Scientist: This site on the minor capsid protein from Coriobacteriia mixes hydrophobic side chains with charges of both signs, many of them on loops. How does a minibinder cover the greasy parts while accommodating the charges?

The target sequence is: MLQIPKRALPSTAAVRVPLEGDYGGEFAEPVAIGHVRYEKAAGIRRTDYQLQDGTTGIVFIDAVNSEGAFEVPASSMVSIDGAPEVCVNACHPREQFAGRVHHWELEVR

The starting binder is: RRRYFDLDFPPASDRRYRRLFRRPGGRAIYDYMERLAARNGGDLTDEDMREVNRRIRALDDDFLDDYAELVRNSPVIAMMFEEVDEDQ

Folding the sequences together gives this model.
Amino acid sequence: MLQIPKRALPSTAAVRVPLEGDYGGEFAEPVAIGHVRYEKAAGIRRTDYQLQDGTTGIVFIDAVNSEGAFEVPASSMVSIDGAPEVCVNACHPREQFAGRVHHWELEVR
Amino acid sequence: RRRYFDLDFPPASDRRYRRLFRRPGGRAIYDYMERLAARNGGDLTDEDMREVNRRIRALDDDFLDDYAELVRNSPVIAMMFEEVDEDQ
């Protein structure tokens, strides 16, 4: 199956994943995911799923072509190319075969 | 034999995507892309995508109309078939 090509993934994401603990608001050290793509919700043509309330955009992460790709949990903070952070509302793994992820779509706000 | 379009992601679940690339012309394009991607670990080069898009543009008008509609409505398909403009 075809992957999302690197030329369509021009951005880098800096991701801060929430730490598990007794109190909210703690995050792991930032990690980078290279070759991602951010699309504003207003510019996104209709997709096969309904976006959650407050979603301002979608971040596309390719399982093969995005350097350092991983499943980014909800409530993570994400900065695209050094922009102010957005918060992950939902992470949608899109599978190629049962259990094999083709790419992730992060709804962000 | 591997199952075409038996994938759980938005482009593969779209009935128009599945139906389009099961037509004889579309099926040939899909098989060609799959062979290229298998050599490159799931990625296609810029030159590969230019050739794929050239072959798509050579298909009949009914295919091209349905393809254009699909690309307009699926950002993932638009990204997968995006080619770099040589004028850049």

Colleague: We can follow single substitutions, comparing each variant with the incumbent, the best design up to that point. All structures and outcomes here come from a predictive model, with no binding measured.

Scientist: What does S74N do, in the binder loop before helix 5?

Colleague: The prediction is essentially unchanged. Serine only grazes target R46, and asparagine finds no steady partner. Binder F9 picks up target L2, and binder P10 meets target H102 and H103, but the starting design remains the incumbent.

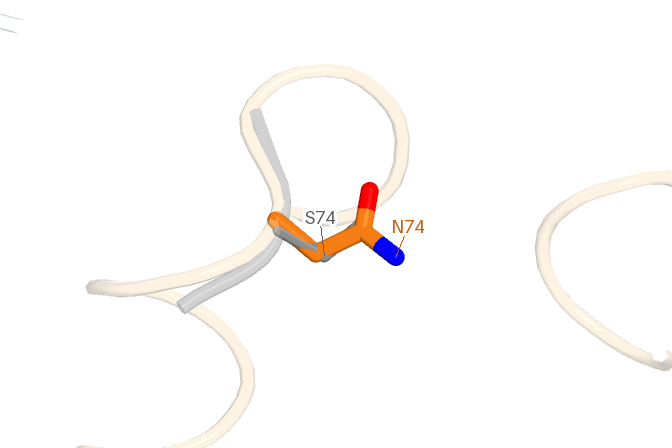
S74N, with the old side chain gray and the new one orange; target residues, blue in these close-ups, are too distant to appear here. These views use one predicted model apiece and draw its polar contacts as dashes; some don't hold up in repeat predictions, and the text doesn't count them.

Scientist: And R72H, in helix 4?

Colleague: It comes out about level and is not kept. Arginine brushes target R45, whereas histidine rests against target R46. A salt bridge also forms between binder R16 and target D48, so added contacts need not bring a predicted gain.

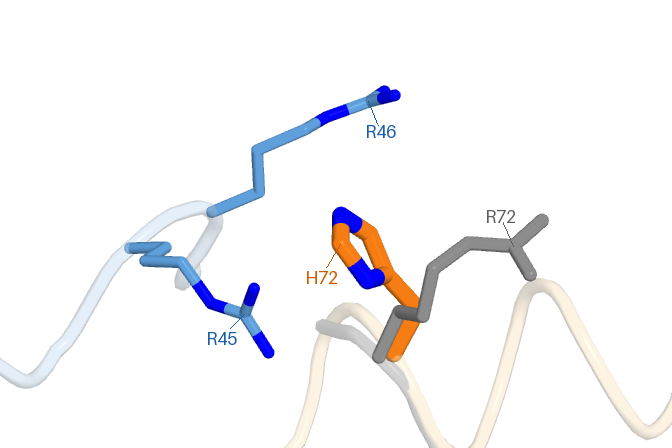
R72H beside target R45 and R46.

Scientist: What about M79V, in helix 5?

Colleague: There is no clear predicted gain or loss. Methionine lies against target I4, A8, R37 and F60, a largely hydrophobic patch. The valine variant cannot be placed reliably, so we cannot say whether its shorter side chain does the same job. Methionine stays.

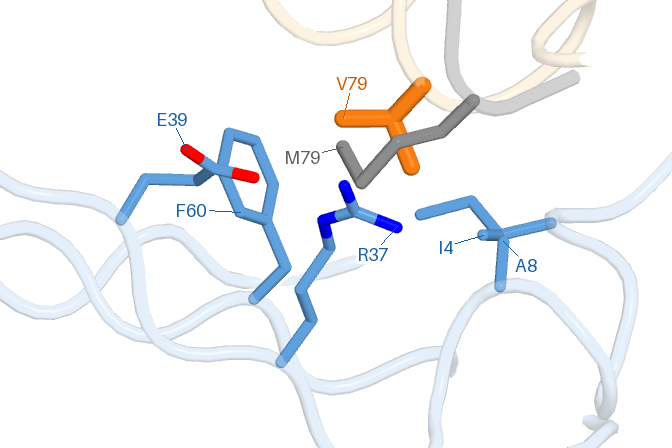
M79V with target I4, A8, R37, E39 and F60.

Scientist: How does P10N fare, in the loop before helix 1?

Colleague: Predicted binding holds about steady, and proline is retained. It has no persistent target contact here, and asparagine only skims target E95 and Q96. Binder F9 loses its contact with target H102 at no evident cost.

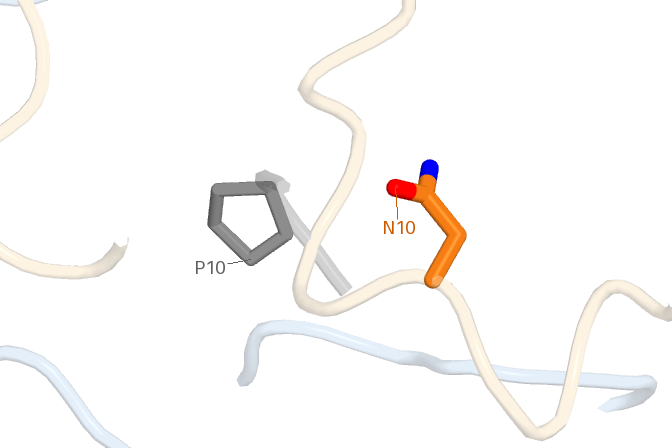
P10N, with the old binder laid onto the new pose and no target residue near enough to draw.

Scientist: What happens with G42Q, in the loop between helices 2 and 3?

Colleague: That variant is expected to be a weaker binder and is dropped. Glycine's backbone hydrogen-bonds to the backbone of target Q3, while with glutamine the pose is uncertain. Glycine allows backbone angles that other residues find costly, which this turn may need.

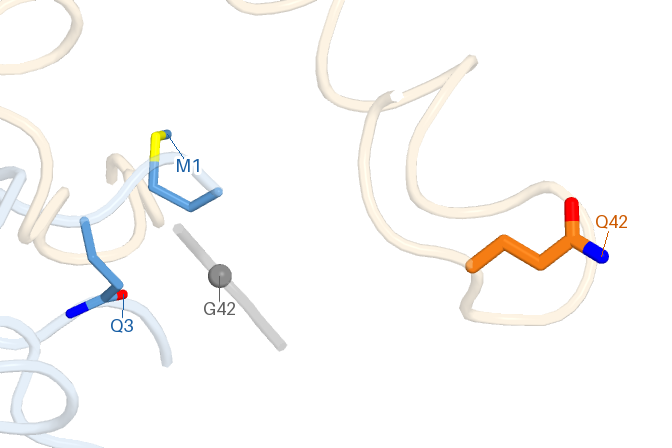
G42Q laid onto the earlier design's pose, near target M1 and Q3.

Scientist: And L44F, in the same loop?

Colleague: It makes little difference to the prediction. Leucine and phenylalanine both lean on target L2, suggesting that either hydrophobic group serves and the ring adds little. The incumbent keeps leucine.

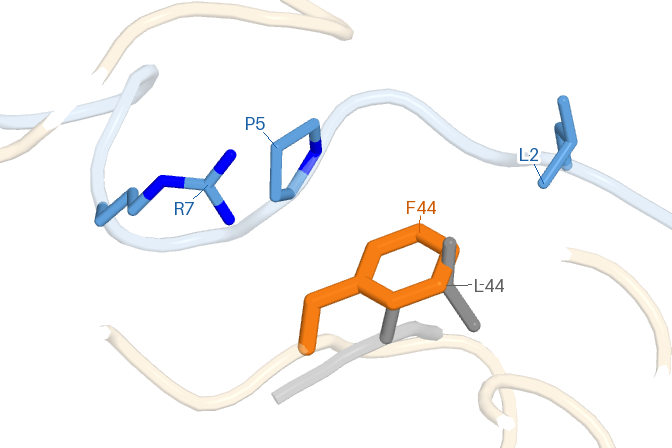
L44F with target L2, P5 and R7.

Scientist: What does D46M do, in helix 3?

Colleague: It is a predicted loss, so aspartate stays. The acid makes only glancing contact with target R7, and the methionine variant has no dependable pose. Losing a negative charge near that arginine may be the cause, since electrostatic attraction does not require tight packing.

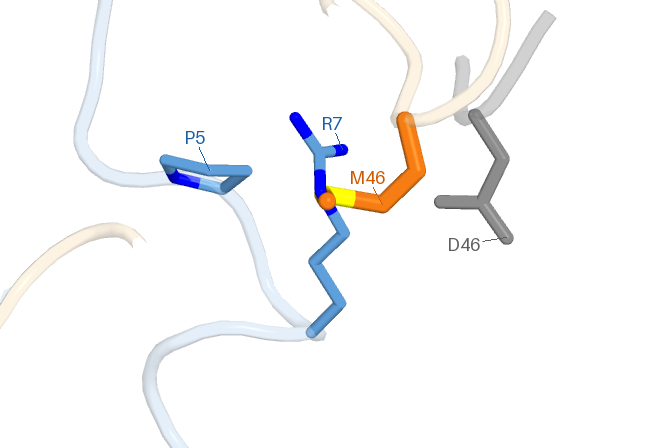
D46M laid onto the earlier design's pose, near target P5 and R7.

Scientist: How about D14R, in helix 1?

Colleague: It comes out ahead in the prediction and becomes the incumbent. Aspartate sits close to target D48, acid against acid, while arginine makes no steady target contact. Binder A12 now packs against D48, and the backbone of binder S13 hydrogen-bonds to it. At target H102, binder L7 takes over from F9. Relief of repulsion plausibly lets the helix settle beside the acid.

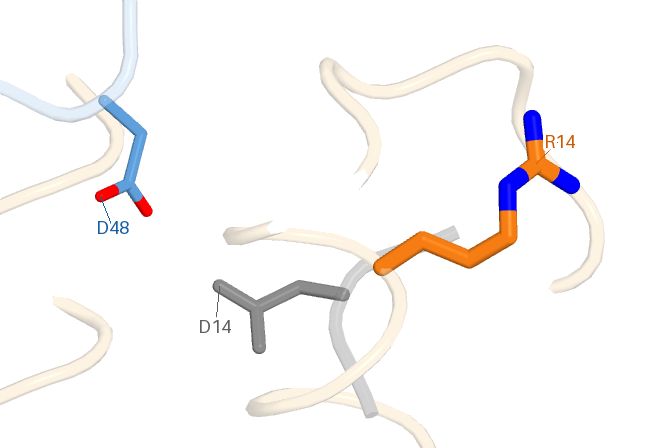
D14R with target D48.

Scientist: With R14 in place, what does S74N do?

Colleague: This time it is predicted to boost binding, and it is carried forward with D14R. Serine has no steady partner, asparagine lightly touches target Y49, and neighbouring binder P75 regains the packing against target F60 seen in the starting design. These small shifts hardly explain the difference, but the substitution's value evidently depends on its background.

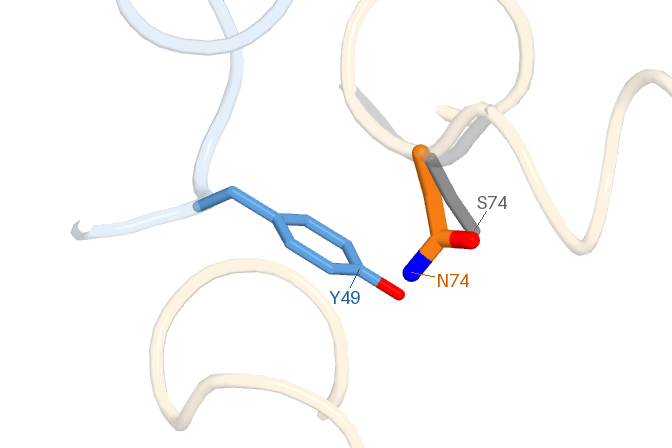
S74N with target Y49.

Scientist: What about M79N, in helix 5?

Colleague: The predicted loss is large, and the incumbent stands. Methionine covers target I4, A8, R37 and F60, whereas the asparagine variant cannot be placed with confidence. Since valine is tolerated, albeit in the starting background, polarity on this greasy patch is a likelier problem than shortness alone.

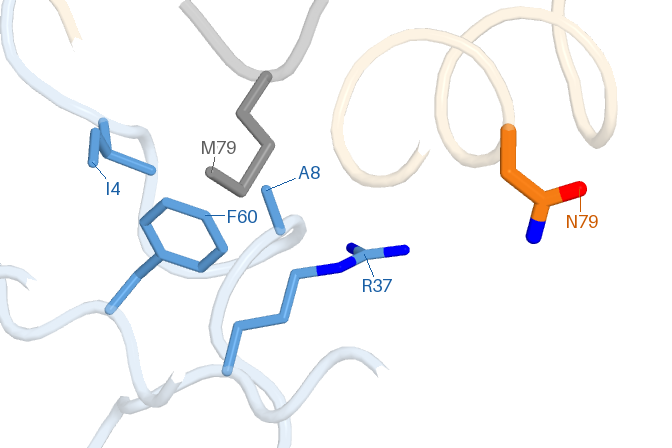
M79N laid onto the earlier design's pose, with target I4, A8, R37 and F60.

Scientist: And A12L, in helix 1?

Colleague: It comes out behind in the prediction and is set aside. Alanine fits against target D48, but leucine holds no steady contact. Binder P10 loses its packing on D48 and binder S13 its hydrogen bonds there, although binder Y4 gains target M1. The larger side chain probably prevents a close approach to the acid.

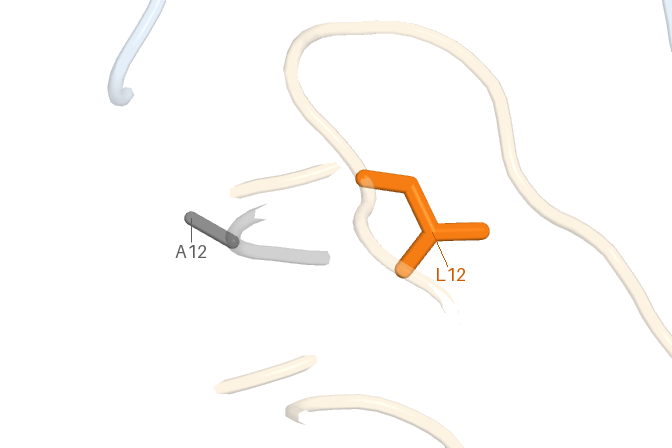
A12L, with the old binder laid onto the new pose and no target residue within drawing range.

Scientist: How does D8W fare, in the binder's N-terminal loop?

Colleague: It is expected to be a much weaker binder, so D8 remains. Aspartate lies against target R94, and tryptophan adds target H102 and H103 to that contact. However, binder M80 leaves target I4 and H102, and binder V84 leaves target R7. The bulky ring may win its contacts by displacing other parts of the binder.

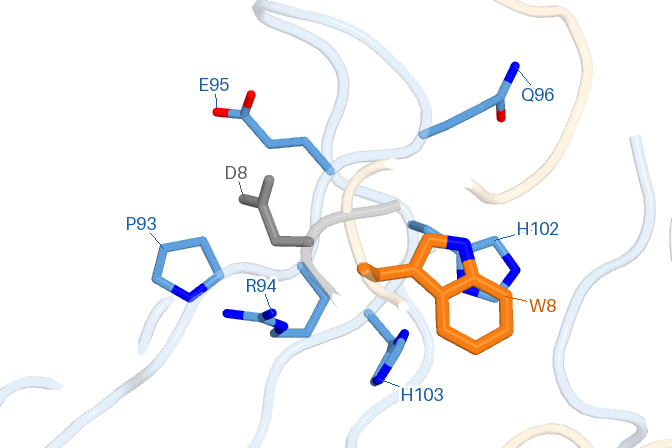
D8W among target P93, R94, E95, Q96, H102 and H103.

Scientist: What happens with S13L, in helix 1?

Colleague: That is predicted to diminish binding sharply and is not kept. Serine hydrogen-bonds to target D48 through both backbone and side chain, while leucine only packs against target D48 and Y49. Binder P10 loses both of those residues, and binder N73 loses its backbone hydrogen bond with D48, though binder F9 gains target R94 and H103. The small hydroxyl side chain seems to anchor a network that packing cannot replace.

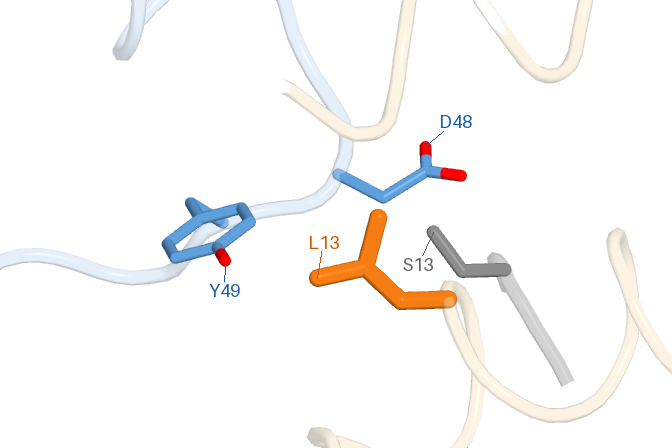
S13L with target D48 and Y49.

Scientist: And Y4I, near the binder's N-terminus?

Colleague: The prediction is about even, so tyrosine stays. It grazes target Q96, and isoleucine just reaches target M1 and L2. Binder D6 gains target F97, while binder M80 loses target I4 and H102. Position 4 looks peripheral with either side chain.

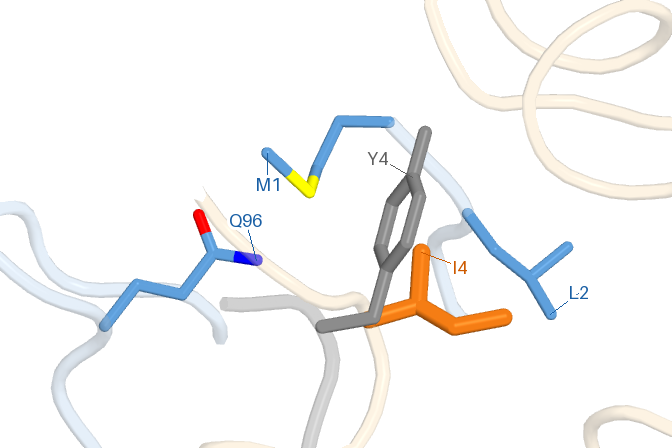
Y4I with target M1, L2 and Q96.

Scientist: What about E83L, in the C-terminal tail?

Colleague: Expected binding hardly moves, and the incumbent is unchanged. A faint contact with target R7 gives way to packing against target A8, and binder Y4 meets target F97. Binder E82 and V84 lose, respectively, a backbone hydrogen bond and packing with R7, so the changes may cancel.

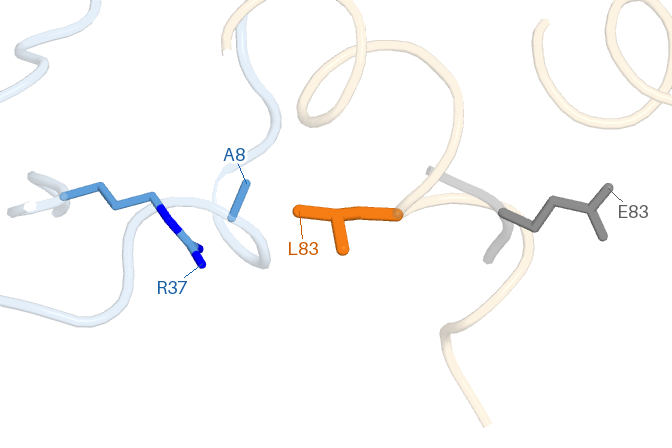
E83L near target A8 and R37, with the old binder laid onto the new pose.

Scientist: What does I77A do, in helix 5?

Colleague: It brings a large predicted gain and becomes the incumbent. Neither side chain has a steady target contact. Elsewhere, binder R3 gains target F97, and binder F5 gains target M1 and H102. Binder P10, L44 and M80 lose target D48, L2 and H102, respectively. Removing bulk may let the binder repack and bring its N-terminal loop closer, but the contacts do not establish the cause.

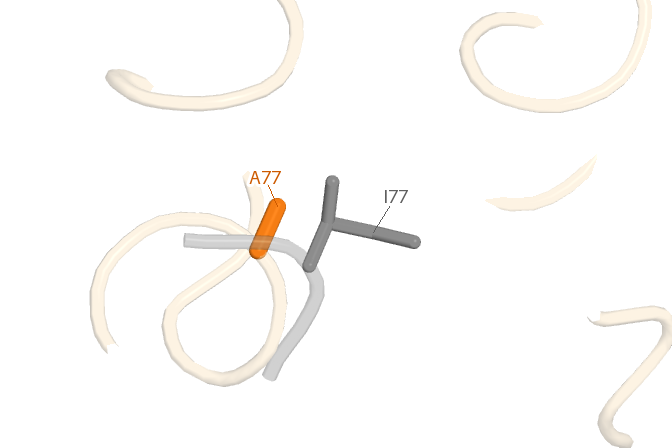
I77A, with no target residue close enough to draw.

Scientist: And D8Y, in the N-terminal loop?

Colleague: It falls far behind in the prediction and is dropped. In this incumbent, aspartate packs against target R94, its backbone hydrogen-bonds to target R94 and E95, and its side chain bonds to the E95 backbone, despite their like charges. The tyrosine variant has no trustworthy pose. Together with D8W, this suggests that large aromatics fit poorly here.

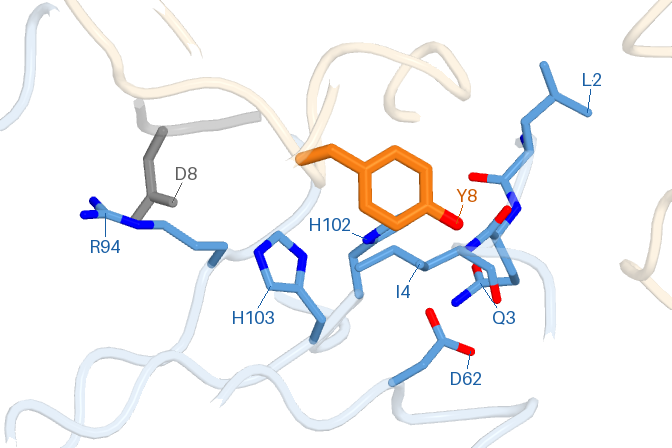
D8Y laid onto the earlier design's pose, with target residues including R94, H102 and H103.

Scientist: Which design is best overall?

Colleague: The one carrying D14R, S74N and I77A. It comes out far ahead of the start in the prediction, with a confidently modelled interface.

Its sequence is: RRRYFDLDFPPASRRRYRRLFRRPGGRAIYDYMERLAARNGGDLTDEDMREVNRRIRALDDDFLDDYAELVRNNPVAAMMFEEVDEDQ

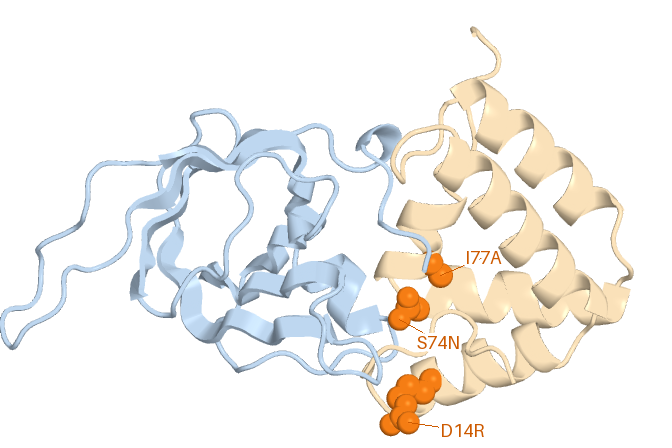
The final complex, with the target pale blue, the binder pale orange and the side chains that differ from the start as orange spheres.

Scientist: So what does this target want from a binder?

Colleague: The predictions favor hydrophobic cover bordered by well-placed polar groups. Binder P75, V76 and M79 cover the patch around target F60, and position 79 is best kept nonpolar. Binder F5, L7 and F9 together cover target M1, L2, H102 and H103, with binder Y30, M33 and M80 also gathering around L2.

Around target D48, they favor a small residue at binder position 12, a hydrogen-bonding serine at 13 and arginine over aspartate at 14, while binder R16 supplies the salt bridge. Binder D46 and E82 pair their acids with target R7 and R37. Aspartate at binder position 8 and glycine at 42 provide backbone hydrogen bonds. Alanine at 77, and asparagine at 74 once R14 is present, are favored despite little direct contact.

The predictions argue against large aromatics at 8, leucine at 12 or 13, glutamine at 42, methionine in place of the acid at 46, and asparagine at 79.